Editing a minibinder against an MmcQ/YjbR family protein

The target was an MmcQ/YjbR family DNA-binding protein from Alphaproteobacteria: MATLDDLRRLSLALPGAHEVTYKGAPWFNVGRKTFALVWNDRAVLKLDRAHQDLLFEIRPDVFQPCKVATVHWSYVDLAALEDAELETLVREAWTQIVPKKVSRAAG

The starting design was a 72-residue minibinder: NNLSIEESEFFLQVMLAVADIYDNSSEGLSAEEIARKLFKKLKEEGYPPTKQQARIVKEVAREYLKFLEEQQ

Computed backbone of the complex, before any changes:
């Protein structure tokens, strides 16, 4: 089962990633763009839109919409995930906000 | 501190939207311009903001720009 400390560790391991504190909560950024954050002790990830729609349908207890206007993020229940699952999702979130050259180089 | 869960979640959602709007414009949007763009998007999706939500949108837009200026 994954924790908020696991989220931090996995996020900060990605190229260019750093942590910013906003309103007492960690936000994980590359440059000025955020790919993951914690809010009210819940993880929030910027996942691929089509993947989010599938996850909301097939695992609604784990993934719930964090939506406003054109912004579509996912609340994620970390306790329901294994570390490998979380690592894959955090990497996916990171690829949404980095330039294609950087994401291809990282793999 | 005294925000309801729903208000706190809306605050986060607005922060994400404000950052997104700013990121899609590389030039000096004012807080008022950011808020106006977000209000337009909310109306287009069928979710016109309440008075409290409108206040949150304006507050967040101002605070985000202040935060960015302090980072530069």
């Amino acid at each position: 089962m994954a924790t908020l400390d696991d989220l931090r560790r996995l996020s900060l391991a990605l190229p260019g990633a750093h942590e910013v504190t906003y309103k007492g909560a960690p936000w994980f950024n590359v440059g000025r763009k955020t790919f993951a954050l914690v809010w009210n002790d819940r993880a929030v990830l910027k996942l691929d839109r089509a993947h989010q729609d599938l996850l909301f349908e097939i695992r609604p207890d784990v993934f719930q919409p964090c939506k406003v206007a054109t912004v579509h993020w996912s609340y994620v229940d970390l306790a329901a995930l294994e570390d490998a699952e979380l690592e894959t999702l955090v990497r996916e979130a990171w690829t949404q906000i980095v330039p294609k050259k950087v994401s291809r180089a990282a793999g | 501190n005294n925000l309801s869960i729903e208000e706190s979640e809306f605050f986060l959602q607005v922060m994400l939207a404000v950052a997104d709007i700013y990121d899609n414009s590389s030039e000096g949007l004012s807080a008022e311009e950011i808020a106006r763009k977000l209000f337009k998007k909310l109306k287009e999706e069928g979710y016109p903001p309440t008075k409290q939500q409108a206040r949150i949108v304006k507050e967040v837009a101002r605070e985000y720009l202040k935060f960015l200026e302090e980072q530069q």

The site lay across several strands of the target and their adjoining loops. The strands offered an aromatic and aliphatic surface that included Y22, W27, L37, W39, V68, V71, W73 and Y75, while the loops supplied K23, R32, K33, N40, A69 and T70. All structures and binding effects described here were computed, and would need experiments to confirm them.

The binder met this surface mainly with the first of its three helices. Its S8 hydrogen-bonded to target W39 and N40, and its F11, L12, M15 and L16 formed a hydrophobic stripe against the target's aromatic rings. Helix 2 reached target A69, and helix 3 contributed a salt bridge from binder E63 to target K23. Each mutant was made from the best design so far, called the parent, and every edit refers to a binder position.

The first mutant, Q71N, was assessed as inconsequential for predicted binding. Position 71 sat in the binder's C-terminal tail, where neither glutamine nor the shorter asparagine held a lasting contact with the target. The starting design remained the parent.

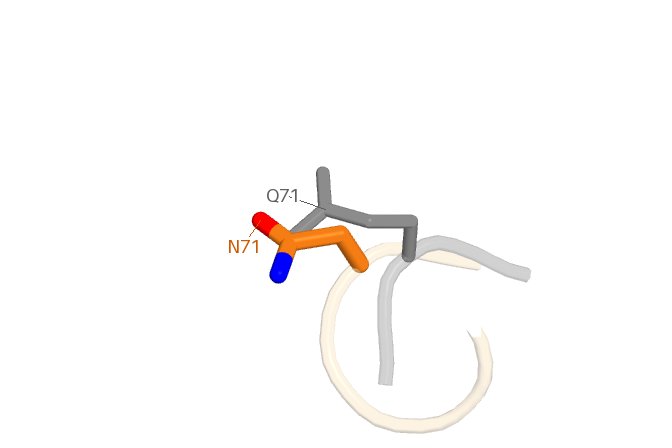
Q71N, with the old side chain in gray and the new one in orange; target residues, blue in these close-ups, were too distant to be drawn here. Dashes in these pictures mark polar contacts in a single prediction; only those that persist from model to model count as bonds in the text.

Following S8K, the target was expected to be bound about as well as by the parent. Lysine gave up the serine's side-chain hydrogen bonds to target W39 and N40, but kept the backbone bond to W39 and rested against N40. The hydroxyl therefore seemed replaceable, though the edit was not kept.

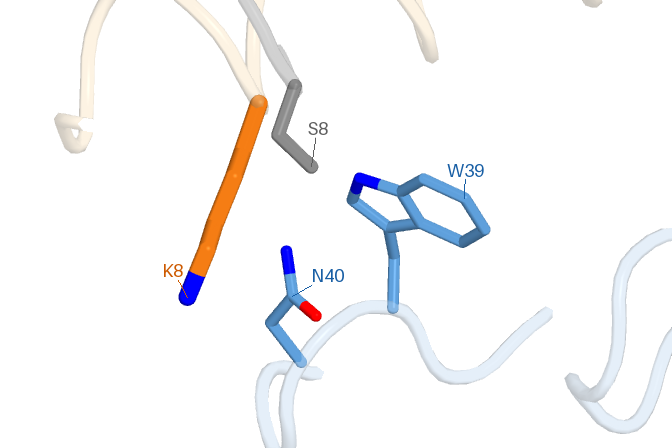
S8K beside target W39 and N40.

With S8I + V14T, modelled binding stayed put. Isoleucine also preserved the backbone bond to target W39, and lay against both W39 and N40. Further along helix 1, valine had only grazed target V68, and threonine made no stable contact. Small gains in packing elsewhere came with the loss of binder D23's contact with target K33, and the pair was left behind.

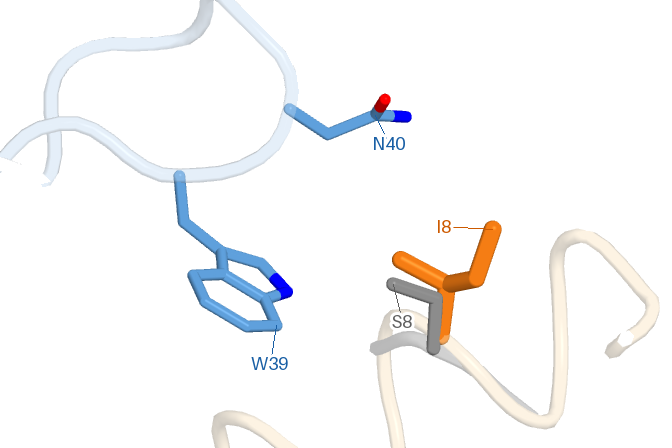
The S8I edit with target W39 and N40.

For K41V, the computed verdict was neutral. The helix 2 lysine had leaned on target A69, and valine did the same. That contact apparently needed neither a positive charge nor a long side chain, and the parent was unchanged.

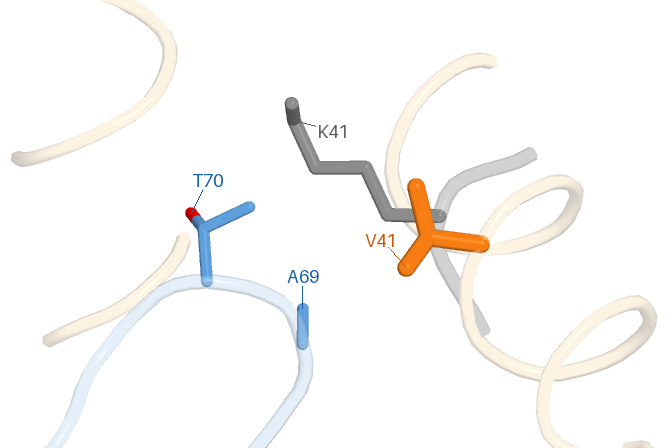
K41V near target A69 and T70.

The D20W mutant was predicted to hold the target as well as the parent did. Aspartate and tryptophan both touched target V71 from helix 1. The large ring found no additional partner, which may be why so drastic a change in chemistry earned it no place in the design.

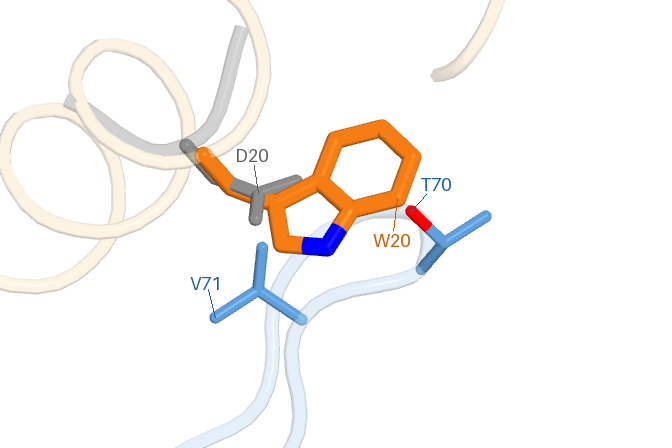
D20W with target T70 and V71.

Predicted binding held level with Y22F. The binder's tyrosine, late in helix 1, had no persistent partner, whereas phenylalanine settled against target R32. Binder L12 and M15 also picked up contacts with target Y75 and W39, respectively, but the extra packing did not amount to an advantage, and the edit was dropped.

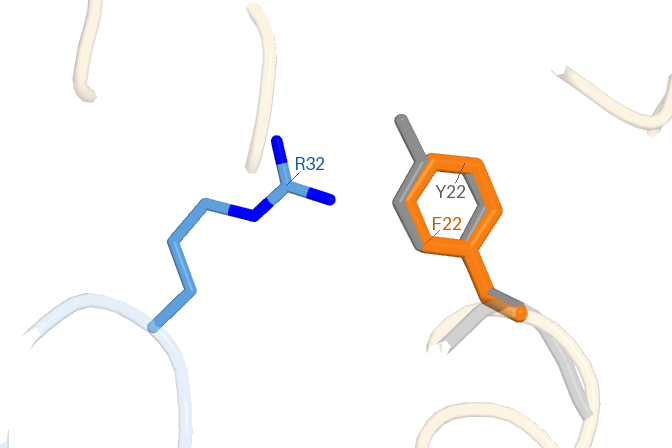
The binder's Y22F edit beside target R32.

E45Q was judged to make no real difference to modelled binding. Like the glutamate in helix 2, glutamine lay against target A69 and hydrogen-bonded to its backbone. A neutral side chain of similar shape could apparently do the same job, and the parent stayed as it was.

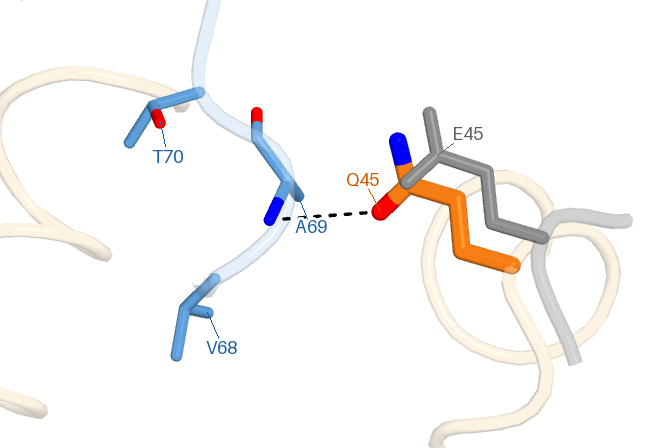
E45Q alongside target V68, A69 and T70.

After Y22E, the target was expected to be bound less well than by the parent. Glutamate formed a salt bridge with target R32, but the bridge between binder E9 and target R42 disappeared, as did the contacts of binder L12 with target L37 and binder Q13 with target K67. The new charge pair at the edge may have drawn helix 1 away from a better seating. The edit was discarded.

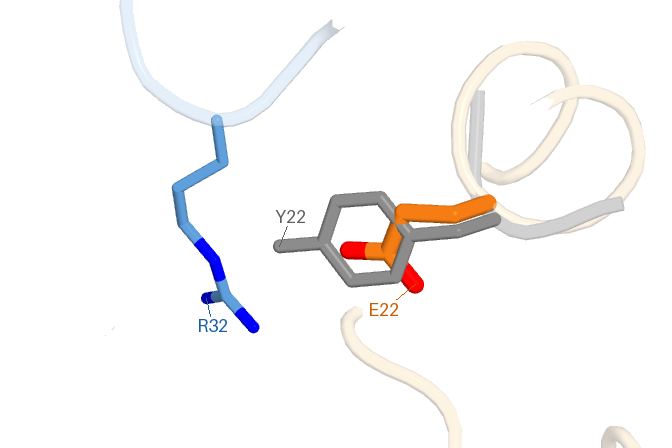
Y22E and target R32, with the old binder superimposed on the new pose.

With L16Y, predicted binding fell sharply. The parent's leucine sat against target W27 and W73, in the hydrophobic middle of the site. The mutant could not be placed reliably on the target, so its contacts were unknown. A plausible reading is that the larger, rigid ring and its hydroxyl did not fit where leucine had, and leucine stayed.

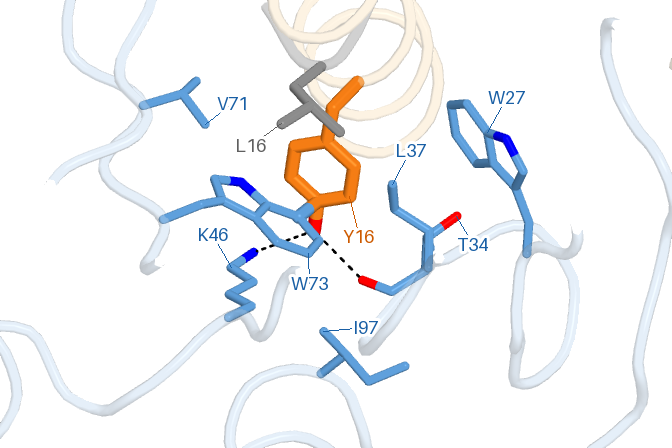
L16Y among target residues including W27, L37, V71 and W73.

The computed verdict on L16Y + K41R was detrimental. Again no trustworthy pose emerged to show what became of the leucine's contacts with target W27 and W73, or the lysine's with target A69. Tyrosine was the likely culprit, given its effect alone. Adding arginine did not restore the parent's standing, and neither edit was kept.

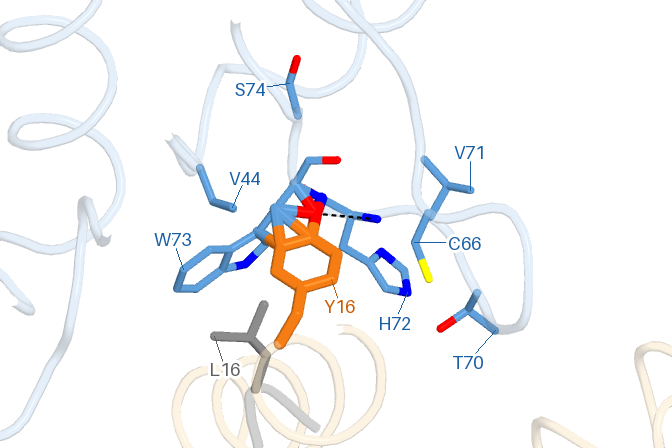
L16Y in the double mutant, with target residues including V44, C66, V71 and W73.

The L12Y + A17M mutant was predicted to bind more weakly than the parent. Leucine 12 had nestled among target W27, L37 and W39, while tyrosine touched W39 and Y75. Position 17 switched from target V71 to V68, and binder S8 lost its hydrogen bonds, including the backbone bond to target W39. The added bulk may have displaced helix 1, but neither edit was tested alone, and both were set aside.

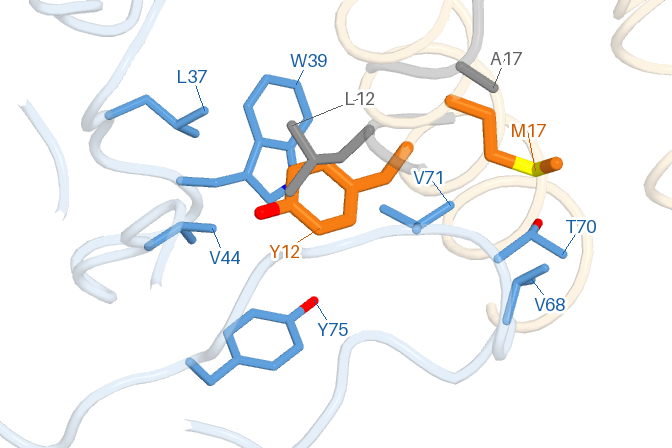
L12Y + A17M with target residues including L37, W39, V68, V71 and Y75.

Modelled binding went up with V14S. Valine and serine each only brushed target V68, and the salt bridge from binder E63 to target K23 was lost, so the contacts did not explain the gain. A small polar residue may simply have suited this marginal position on helix 1. The V14S mutant became the parent.

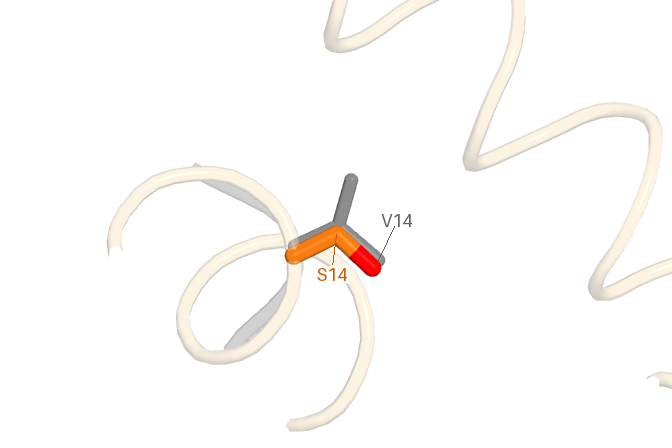
V14S, with no target residue near enough to be drawn.

On this new parent, E63R was assessed as harmful to predicted binding. The helix 3 glutamate had been in only glancing contact with target Y22 and K23, but arginine placed a positive charge close to that lysine. Repulsion was the likely cost, suggesting that charge can matter even without a steady salt bridge. Glutamate was retained.

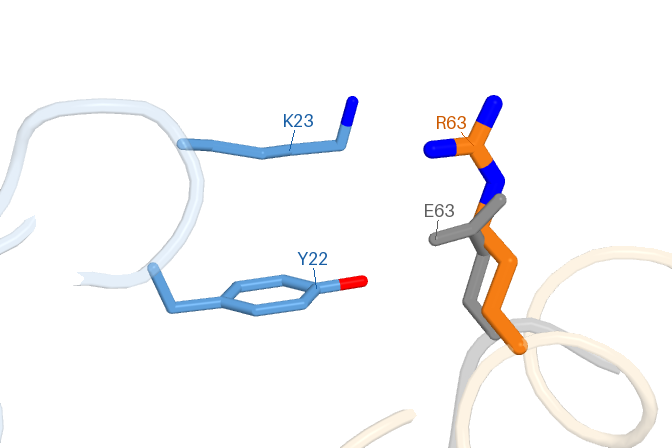
E63R next to target Y22 and K23.

Following Q71D, the target was expected to be held about as firmly as before. In the current parent, the tail glutamine hydrogen-bonded to target N29. Aspartate instead bonded to target H18 and touched target V20, apparently an even trade, and was not carried forward.

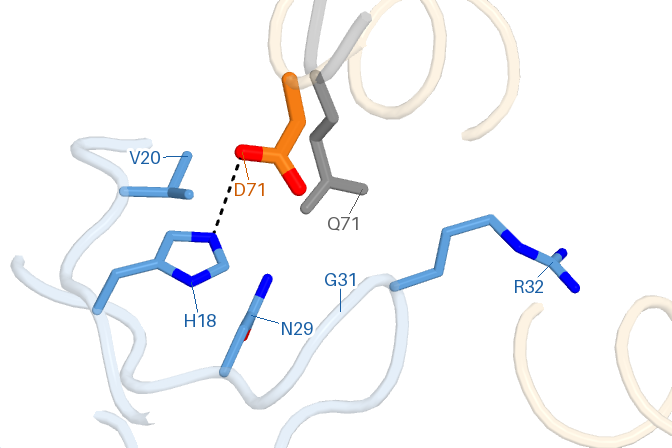
Q71D with target H18, V20, N29, G31 and R32.

Computed binding went down with Q13I. Both side chains lay against target V68, and binder E63 even regained its bridge to target K23, so the contacts offered no clear cause. Perhaps a branched, nonpolar residue suited this spot on helix 1 less well than a flexible amide able to form hydrogen bonds. Glutamine stayed.

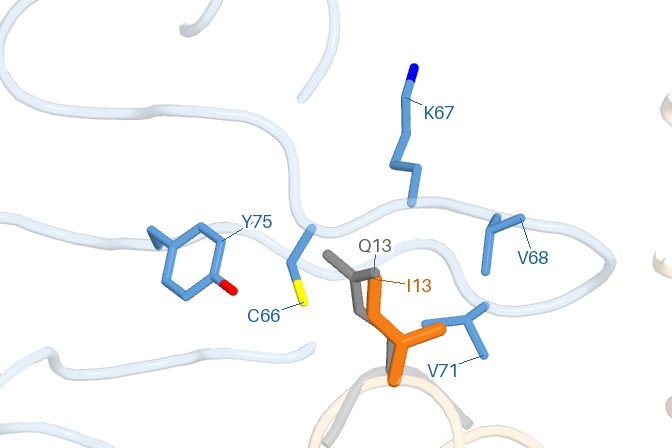
Q13I among target C66, K67, V68, V71 and Y75.

For F11Y + L16W, the predicted effect was strongly detrimental. Phenylalanine 11 had rested on target Y22, K23 and W39, and tyrosine replaced that packing with a hydrogen bond to K23. At position 16, tryptophan met target L37 and V44 instead of W27 and W73, while binder K41 lost touch with target A69. The blame could not be divided between the edits, but the result fitted the earlier trouble with a large ring at position 16. Both were rejected.

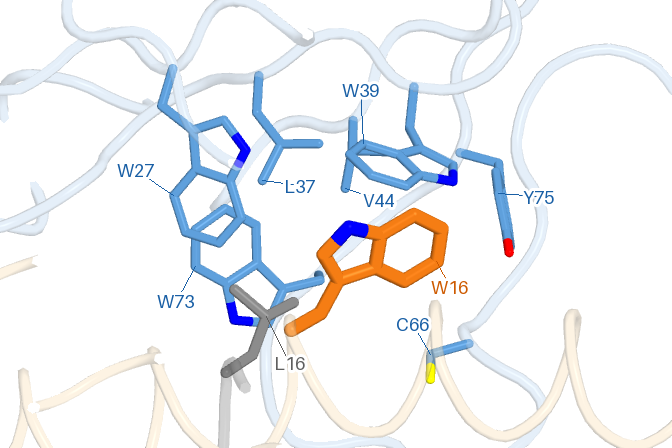
The L16W edit with target residues including W27, L37, V44 and W73.

The K41H mutant was predicted to bind the target better than the parent. Where lysine had leaned on target A69, histidine hydrogen-bonded to the backbone of target V68 and lay against T70. Binder L42 also reached target V68, and binder E9 and Q13 gained hydrogen bonds to target Y75, although binder E45 lost its bond to the backbone of target T70. Since valine here had been neutral in the starting design, the gain probably owed more to the compact, hydrogen-bonding ring than to removing lysine. K41H joined V14S in the parent.

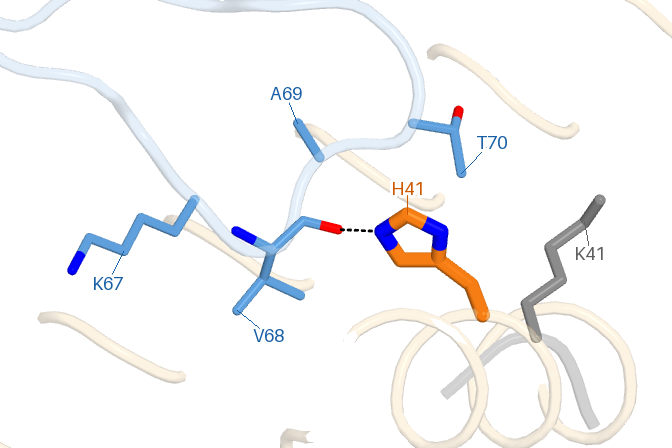
K41H beside target K67, V68, A69 and T70.

With M15F + Q71N, modelled binding rose. Phenylalanine kept methionine's partners, target Y22 and W27, and offered them a flat, rigid ring. Asparagine kept the tail's contact with target V20 but gave up those with N29 and R32. Elsewhere the bridge from binder E63 to target K23 returned, while binder L16 and D23 lost contact with target W27 and K33, respectively. Better aromatic packing was an attractive explanation, as Q71N alone had been neutral, but that test used an earlier parent with a disengaged tail. The gain belonged to the pair, and both edits were carried forward.

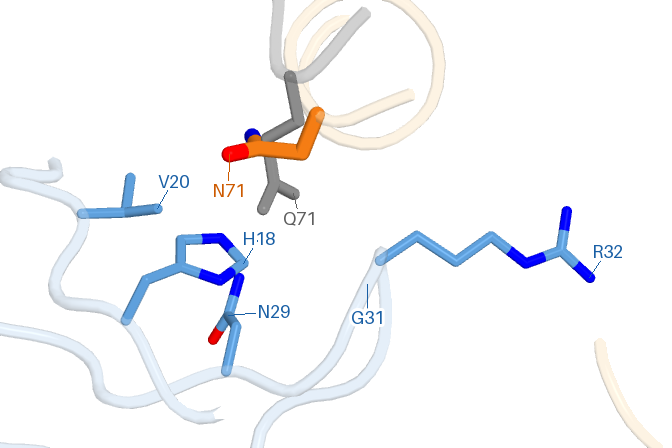
The Q71N edit with target H18, V20, N29, G31 and R32.

F10V was judged unfavorable for predicted binding. The helix 1 phenylalanine had only skimmed target V68, and valine had no lasting contact. Binder Q13 also lost its hold on V68, although binder L16 regained target W27 and binder D20 gained a salt bridge to target K46 and a hydrogen bond to W73. The ring may have supported the packing around V68 indirectly, but the contacts did not settle the matter. The edit was not kept.

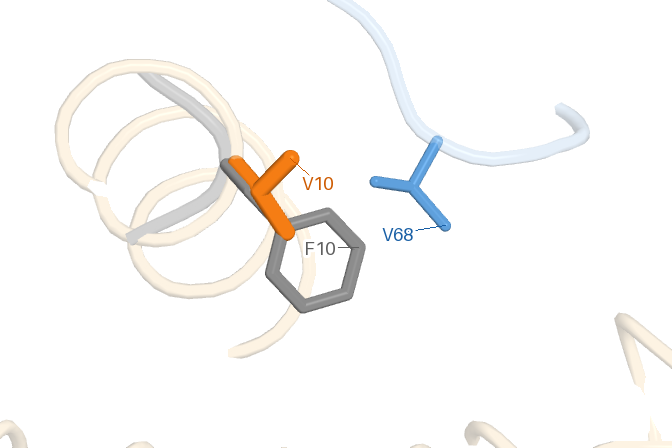
F10V near target V68.

The best design overall carried V14S + M15F + K41H + Q71N. It was predicted to bind far better than the starting design, and its interface was modelled with confidence.

Its sequence was: NNLSIEESEFFLQSFLAVADIYDNSSEGLSAEEIARKLFKHLKEEGYPPTKQQARIVKEVAREYLKFLEENQ

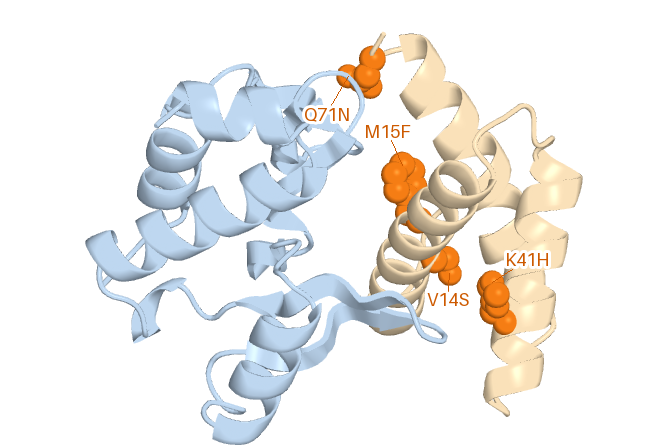
The whole final complex, with the target in pale blue, the binder in pale orange and the side chains that differ from the start as orange spheres.

Taken together, the predictions favored a binder that laid a closely fitted hydrophobic stripe across the target's strands. In the best design, helix 1 did this with F11 on target K23 and W39, L12 among target W27, L37, W39 and C66, F15 against target Y22 and W27, and L16 on target W73. Polar contacts bordered the stripe. Binder position 8 accepted several side chains while its backbone bond to target W39 survived, and binder E9 and Q13 hydrogen-bonded to target Y75.

Around that core, the predictions favored phenylalanine at binder position 10, a small serine at 14 and histidine at 41, though none was a steady contact in the final model. Binder L42 and E45 covered target V68 to T70, with glutamine an acceptable substitute at 45 in the starting design. On helix 3, an acidic residue at 63 complemented target K23, and binder F67 added another ring against target Y22 and W27.

The predictions argued against large aromatics at binder position 16, a positive charge at 63, isoleucine at 13, valine at 10 and glutamate at 22. Tyrosine at 11 or 12 was also suspect, though each was tried only with another edit. Above all, they favored keeping leucines at 12 and 16 and phenylalanines at 11 and 15, and adding polar contacts only where that stripe stayed seated.